Target, a NERD domain-containing protein from Bacillaceae: MPYKPRTKSRGLQVLHALDKRKKLTNKEKQHYFNLNKGYEGEALFDHFTAKLKCECFILNDLLLETNNTSFQIDCLIITGDKFYIYEVKNYEGDYHYQSDKLFKKPRLEIINPLHQLSRSESLLRQLLLTLGFIPQIDASVVFINPSFTLYQAPLDKPFSFSNPSKSIHEKFK

Starting design, a 68-residue minibinder: MNLSSYPALVLTLVLQSVKQEPKNGEDPEETKKIAMRAYDGLVKLLKRNGDKEEVKKAKKEIKKFLKQ

Predicted complex (target, then binder):
């Protein structure tokens, strides 16, 4: 189904092999853990998008550039009337949303993924305009981990939570 | 906007992405396979629609990519 599938990078593959042989430093183990957790979340999301029955192009793990500025899109879905972009986060545990900020308990502020999404949307819009397209873009953050909880989640923000199959299918009929 | 114009856009986006991916530690052989899959999909749609000139453009683009 995906027109551009996601692949595990050579770097991640090397880190995985070194971890199995217990050759990583503690700093490298933490780096590997973070990279692998991100990849696992994205791969899980891809299982949901691969089940889409609509006429669409699914592009995973895009690394793009406009005006000498690089940006990444975790998933882009192109349909006849809309472009859909998704930022996929594999956070686990309890979080709360307050004053446009995201906090991990106990009160550790983390980067708000809506800001990352907004930047990617703006840069994609710029790139598409240079290619002759004036797109309608629907952008969402997906919290894919089933053990993720967001207290006081704002109803007016484009968040999607674990097992997004239903919300994705409804967007595509 | 119709889906017949999207194969050209899709190929452009994929080729831009896979051109940069080896610099970020991606497997060059896998990125090449992804590029060829995108090209084949584009050509298949264009041939179905009888767009011979667009097939030539797509072939030129993929040849340019493979020479890098």

The site combined a hydrophobic patch, including target F57, L59, F83, L131 and F133, with a strand carrying target L62 to E65. The binder's helix 1 lay across both, while helix 2 and the connecting loop met the target's N-terminal stretch. All structures here were modelled, and every binding effect is a prediction drawn from them, not a measurement. Each mutant was made from the incumbent, the best design so far, and its changes were kept only if it did better.

## Mutant 1: V14P

The V14P mutant's predicted binding fell far below the incumbent's. In helix 1, binder V14 had rested against target Y3 and K4, and with proline the binder could not be placed reliably. Proline lacks the backbone NH needed for helical hydrogen bonding, so it probably distorted the helix.

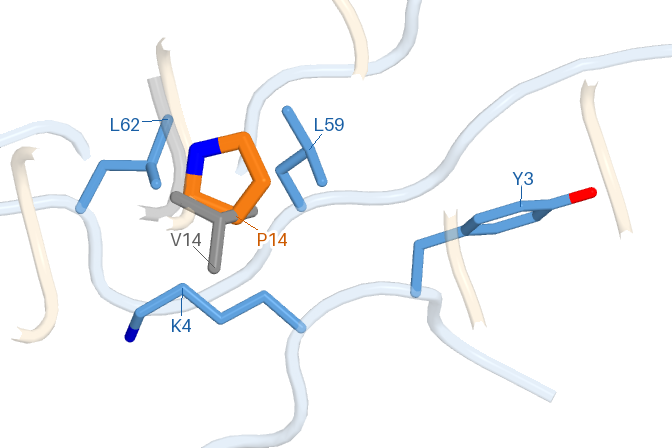
V14P is shown with the old side chain in gray, the new in orange, and target Y3, K4, L59 and L62 in blue. These views use one predicted model apiece and draw its polar contacts as dashes; only those that persist from model to model count as bonds in the text.

## Mutant 2: Y6D and S17I

Y6D with S17I was predicted to weaken binding greatly. In helix 1, binder Y6 had nestled against target I78, F83 and F133, while binder S17 hydrogen-bonded to the backbone of target L63. No dependable pose emerged. A charge in the hydrophobic patch, the loss of the serine hydroxyl, or both could have been responsible.

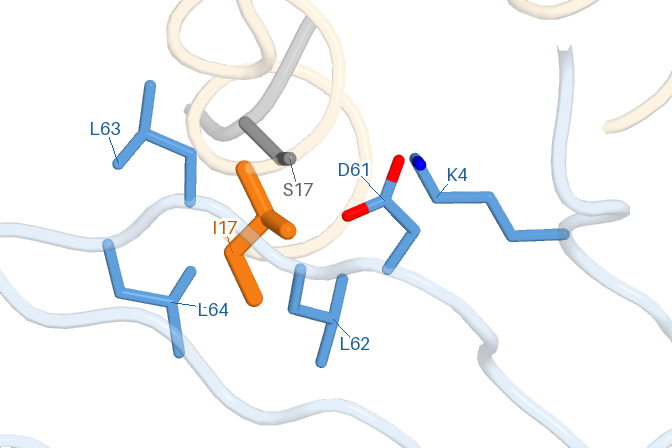
S17I is laid onto the earlier design's pose, beside target L62, L63 and L64.

## Mutant 3: V14A and L42Q

With V14A and L42Q, binding was expected to drop sharply. Binder A14 still reached target Y3 and K4, but binder L13 lost target L59. In helix 2, position 42 traded a backbone hydrogen bond to target Y3 for packing against it. Both changes reduced hydrophobic bulk, a plausible cost that could not be assigned to either alone.

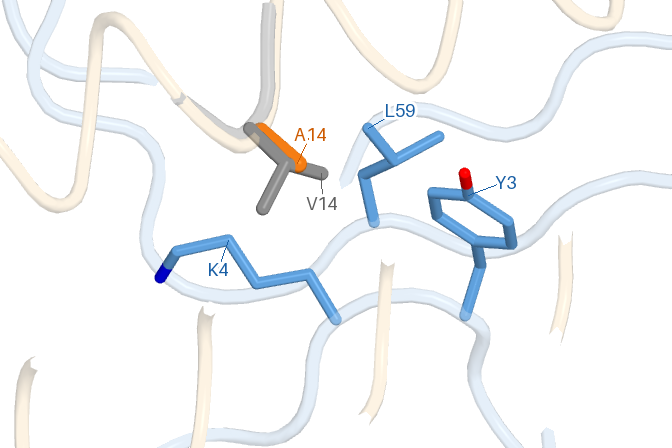
V14A is shown with target Y3, K4 and L59.

## Mutant 4: Y39N

The Y39N mutant underperformed the incumbent in modelled binding. Old and new residues alike only grazed target Y3 from helix 2, so the contacts did not explain the result.

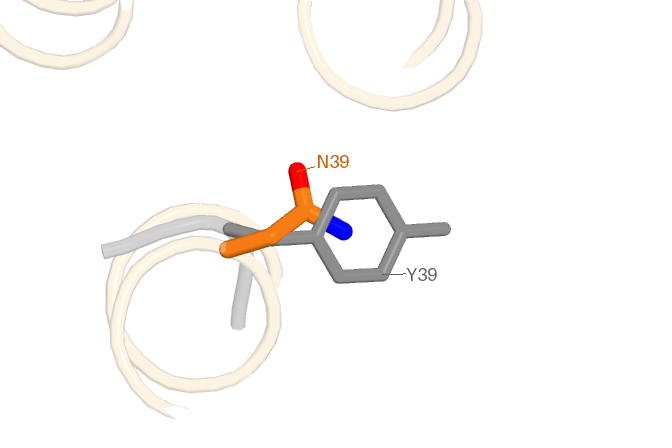
Y39N is shown with no target residue near enough to draw.

## Mutant 5: Y6N and S17N

Y6N with S17N weakened predicted binding. Binder N6 kept target F133 but no longer reached target I78 or F83. Binder N17 retained the hydrogen bond to the backbone of target L63, although binder Q20 lost its own. Removing the aromatic ring was a likely cost, but it was not tested separately.

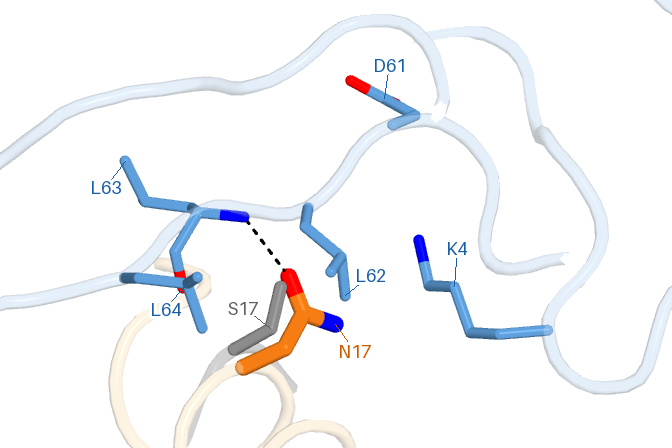
S17N appears beside target D61, L62, L63 and L64.

## Mutant 6: Q20R

After Q20R, binding was expected to increase, and this mutant became the incumbent. In helix 1, glutamine had hydrogen-bonded to the backbone of target L63. Arginine still lay against that residue, but formed a salt bridge with target E65 and a hydrogen bond to target S70. Its length and positive charge apparently suited this polar edge of the site.

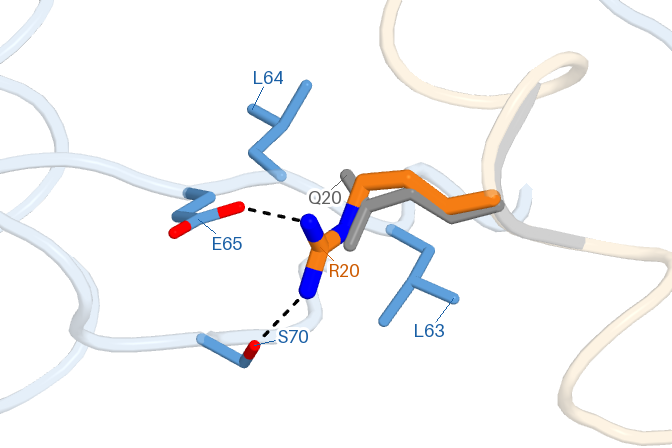
Q20R is shown with target L63, E65 and S70.

## Mutant 7: L9V

The L9V mutant's computed binding lagged far behind the incumbent's. From helix 1, leucine had touched target F83, L128, L131 and F133, whereas valine reached only the phenylalanines. The shorter side chain probably left the patch underfilled, and its β-branching is also less favorable in a helix.

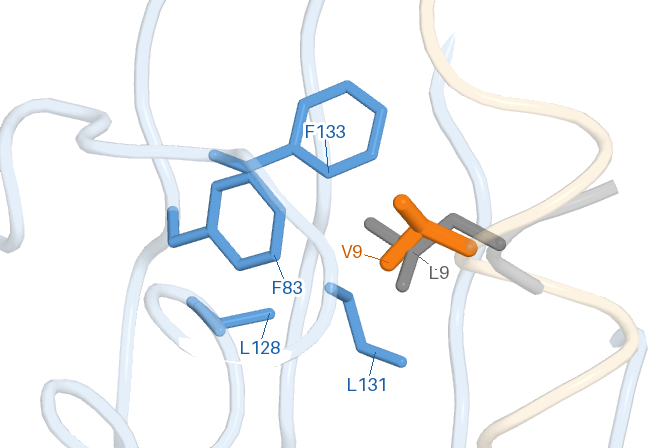
L9V appears among target F83, L128, L131 and F133.

## Mutant 8: Q16L and R20N

Q16L with R20N was predicted to weaken binding. Leucine at position 16 of helix 1 could not reproduce glutamine's hydrogen bond to the backbone of target E65. Binder N20 bonded to the backbone of target L63 but gave up target E65 and S70. Either loss of polar pairing could have mattered.

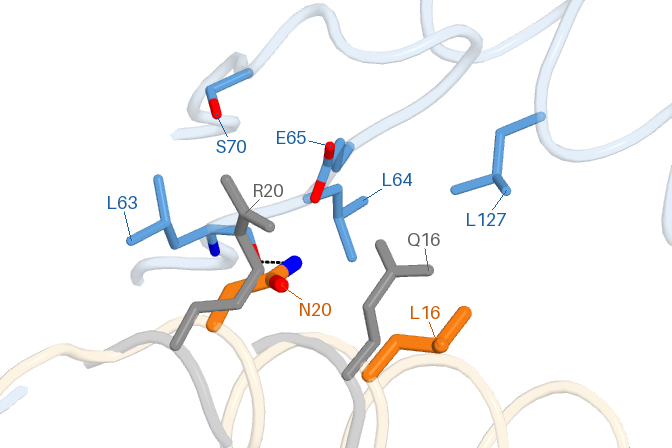
R20N and Q16L are shown with target L63, L64, E65, S70 and L127.

## Mutant 9: I34S

Once I34S was introduced, expected binding decreased. Isoleucine in helix 2 had leaned on target K4 and P5, while serine made no lasting contact. This suggested that nonpolar bulk against the target's N-terminal stretch was useful.

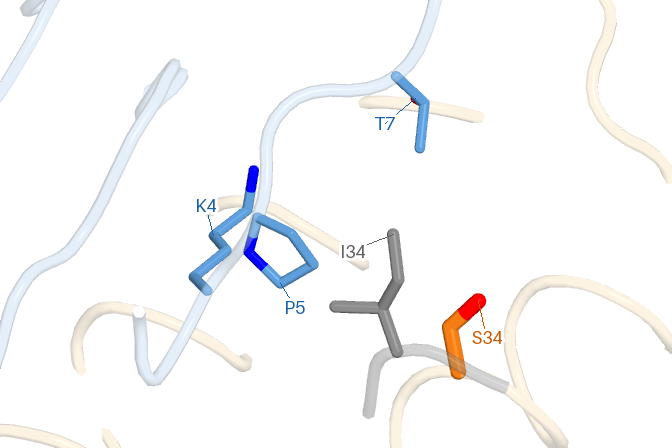
I34S appears near target K4, P5 and T7.

## Mutant 10: T12Y and S17E

The mutant carrying T12Y and S17E greatly underperformed the incumbent in predicted binding. In helix 1, binder T12 had met target L131, and binder S17 had sat against target L62 and L63. Larger residues may have crowded these spots, but without a trustworthy pose the cause remained open.

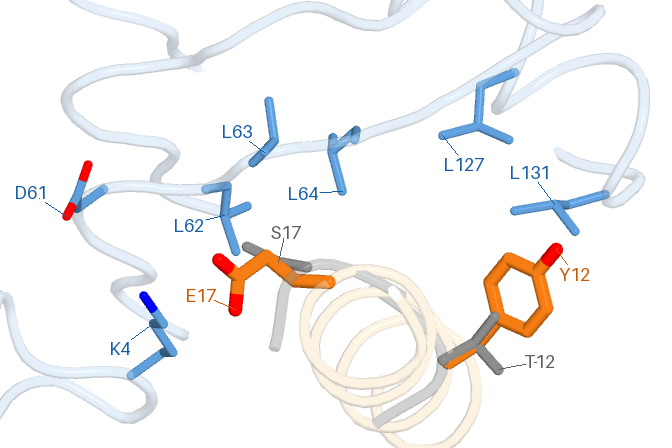
S17E and T12Y are shown with target D61, L62, L63, L127 and L131.

## Mutant 11: R20Q and R37K

R20Q with R37K weakened modelled binding. Restoring glutamine removed the links to target E65 and S70, while lysine in helix 2 lost arginine's contact with target M1. The result agreed with the earlier gain from Q20R, though R37K may have contributed.

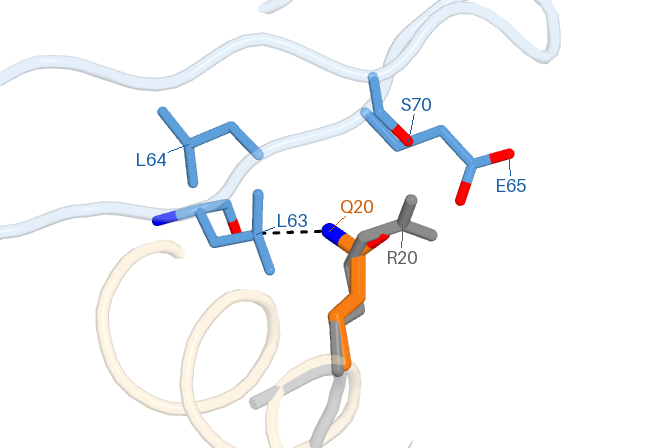
R20Q appears beside target L63, E65 and S70.

## Mutant 12: L3G

With L3G, binding was expected to stay about level, and the incumbent remained. Leucine near the start of helix 1 had touched target E55, F57 and T79, and glycine kept none of them. That packing therefore seemed dispensable: a visible contact need not be an important one.

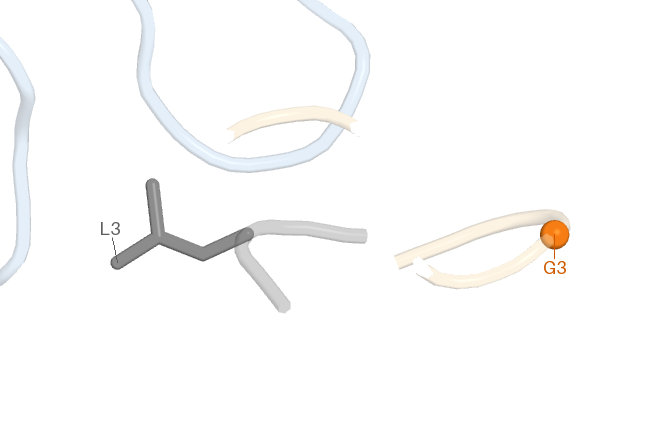
L3G is shown with the old binder laid onto the new pose and no target residue near enough to draw.

## Mutant 13: R20E

The R20E mutant's predicted binding fell short of the incumbent's. Glutamate still lay against target L63, but lost the bond to target S70 and put a negative charge near target E65. Attraction had presumably become repulsion.

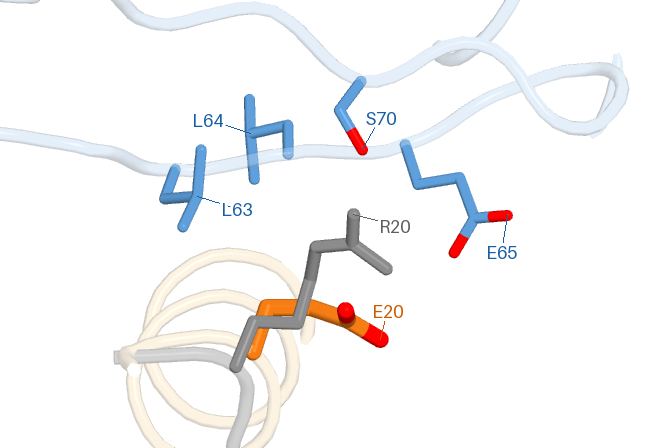
R20E is shown with target L63, E65 and S70.

## Mutant 14: L13Q

L13Q was predicted to weaken binding severely. In the middle of helix 1, leucine had fitted against target L59 and L64, and the mutant had no reliable pose. A polar amide was probably costly to bury among these leucines.

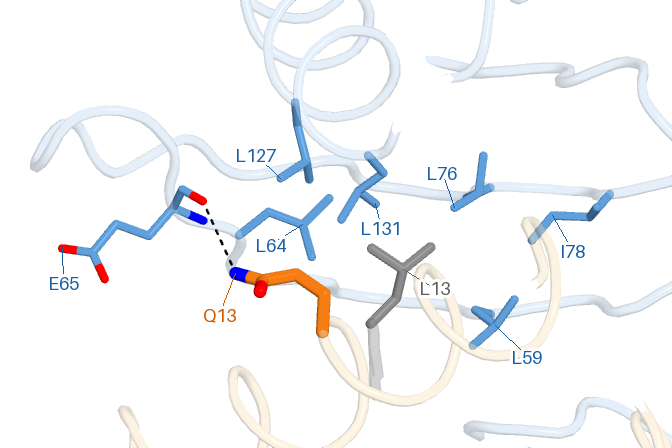
L13Q appears among target L59, L64, L76 and I78.

## Mutant 15: M1Q and E21R

With M1Q and E21R, binding was expected to increase, and both changes joined Q20R in the incumbent. In helix 1, binder E21 had formed a salt bridge with target K4 but sat near the like-charged target D61. Arginine reversed this, pairing with target D61 and hydrogen-bonding to its backbone while lying near the positive target K4. The binder's terminal Q1 only brushed target G80 and D81, so E21R seemed the likelier contributor, although neither change was tried alone.

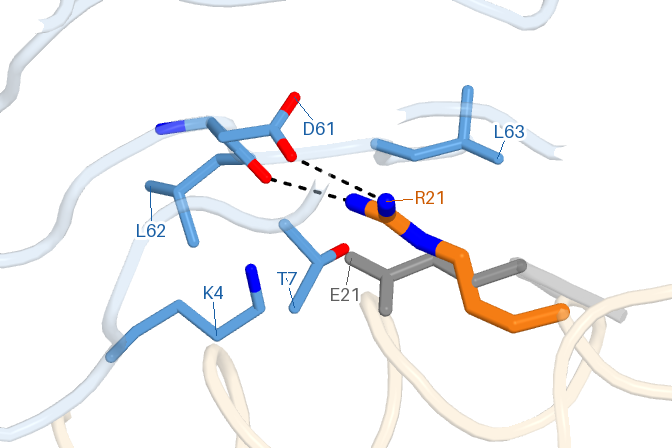
E21R is shown with target K4, T7 and D61.

## Mutant 16: L3E and L42F

The mutant with L3E and L42F fell far behind the incumbent in computed binding. Binder E3 lost leucine's contacts around target E55 and F57, while binder F42 kept target Y3 and F57. Since glycine had been tolerated at position 3, lost packing alone was a poor explanation. Repulsion from target E55 or excess bulk at position 42 remained possible.

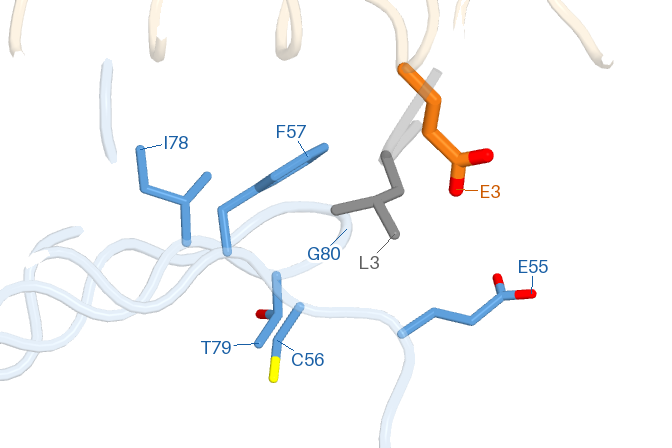
L3E appears near target E55, F57, I78 and T79.

## Mutant 17: D40K and R48K

D40K with R48K left predicted binding essentially unchanged, and neither was kept. Neither helix 2 position engaged the target steadily before or after, which probably explained the tolerance.

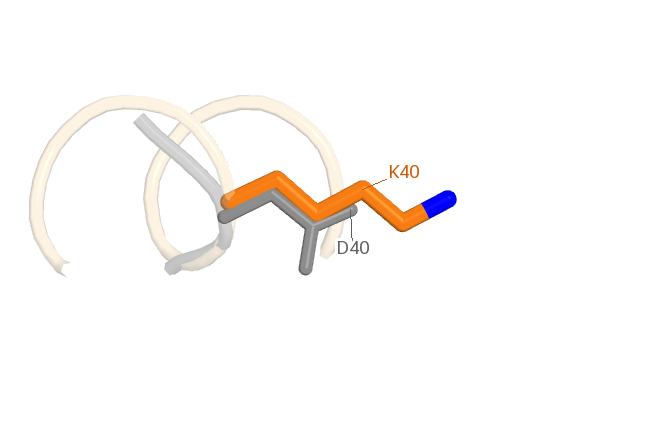
D40K is shown with no target residue close enough to include.

## Mutant 18: P7A and E26M

After P7A and E26M, binding was expected to remain about level, so the incumbent stood. Binder A7 in helix 1 scarcely reached target F57, and binder M26 in the loop replaced a hydrogen bond to target T7 with packing. Binder R20 lost its bonds to target E65 and S70, but binder K19 gained a salt bridge with target E65, perhaps compensating.

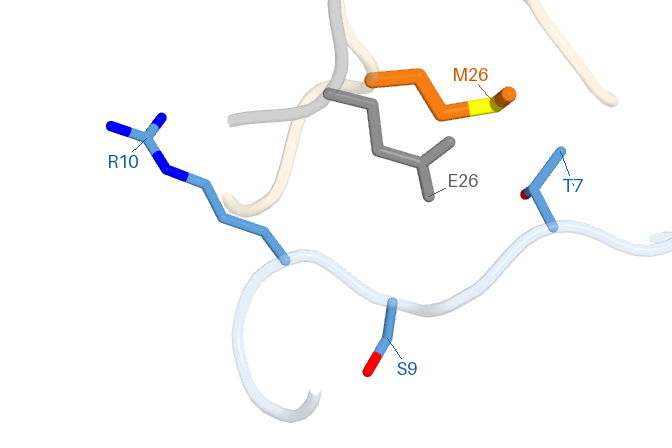
E26M appears beside target T7, S9 and R10.

## The final design and the target's preferences

The best design carried M1Q, Q20R and E21R. Its interface was modelled with confidence, and its predicted binding was far better than the starting design's.

Final sequence: QNLSSYPALVLTLVLQSVKRRPKNGEDPEETKKIAMRAYDGLVKLLKRNGDKEEVKKAKKEIKKFLKQ

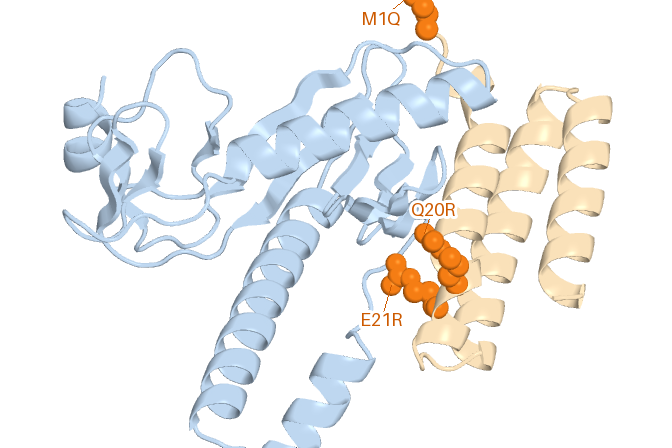
The whole final complex is shown with the target pale blue, the binder pale orange, and side chains that differ from the start as orange spheres.

The predictions favored an unbroken helix 1 with leucines at binder positions 9 and 13 covering the hydrophobic patch, supported by nonpolar I34 in helix 2. They also favored arginine at binder position 20, facing target E65 and S70, and probably at 21, facing target D61. Paired changes suggested, less firmly, keeping the binder's aromatic Y6, hydrogen-bonding Q16, small S17 and aliphatic L42.

The same predictions argued against proline at binder position 14, a shorter side chain at 9, polar replacements at 13 or 34, an acid at 20 and, for unclear reasons, asparagine at 39. Binder positions 7, 26, 40 and 48 tolerated the changes tried, and position 3 tolerated glycine.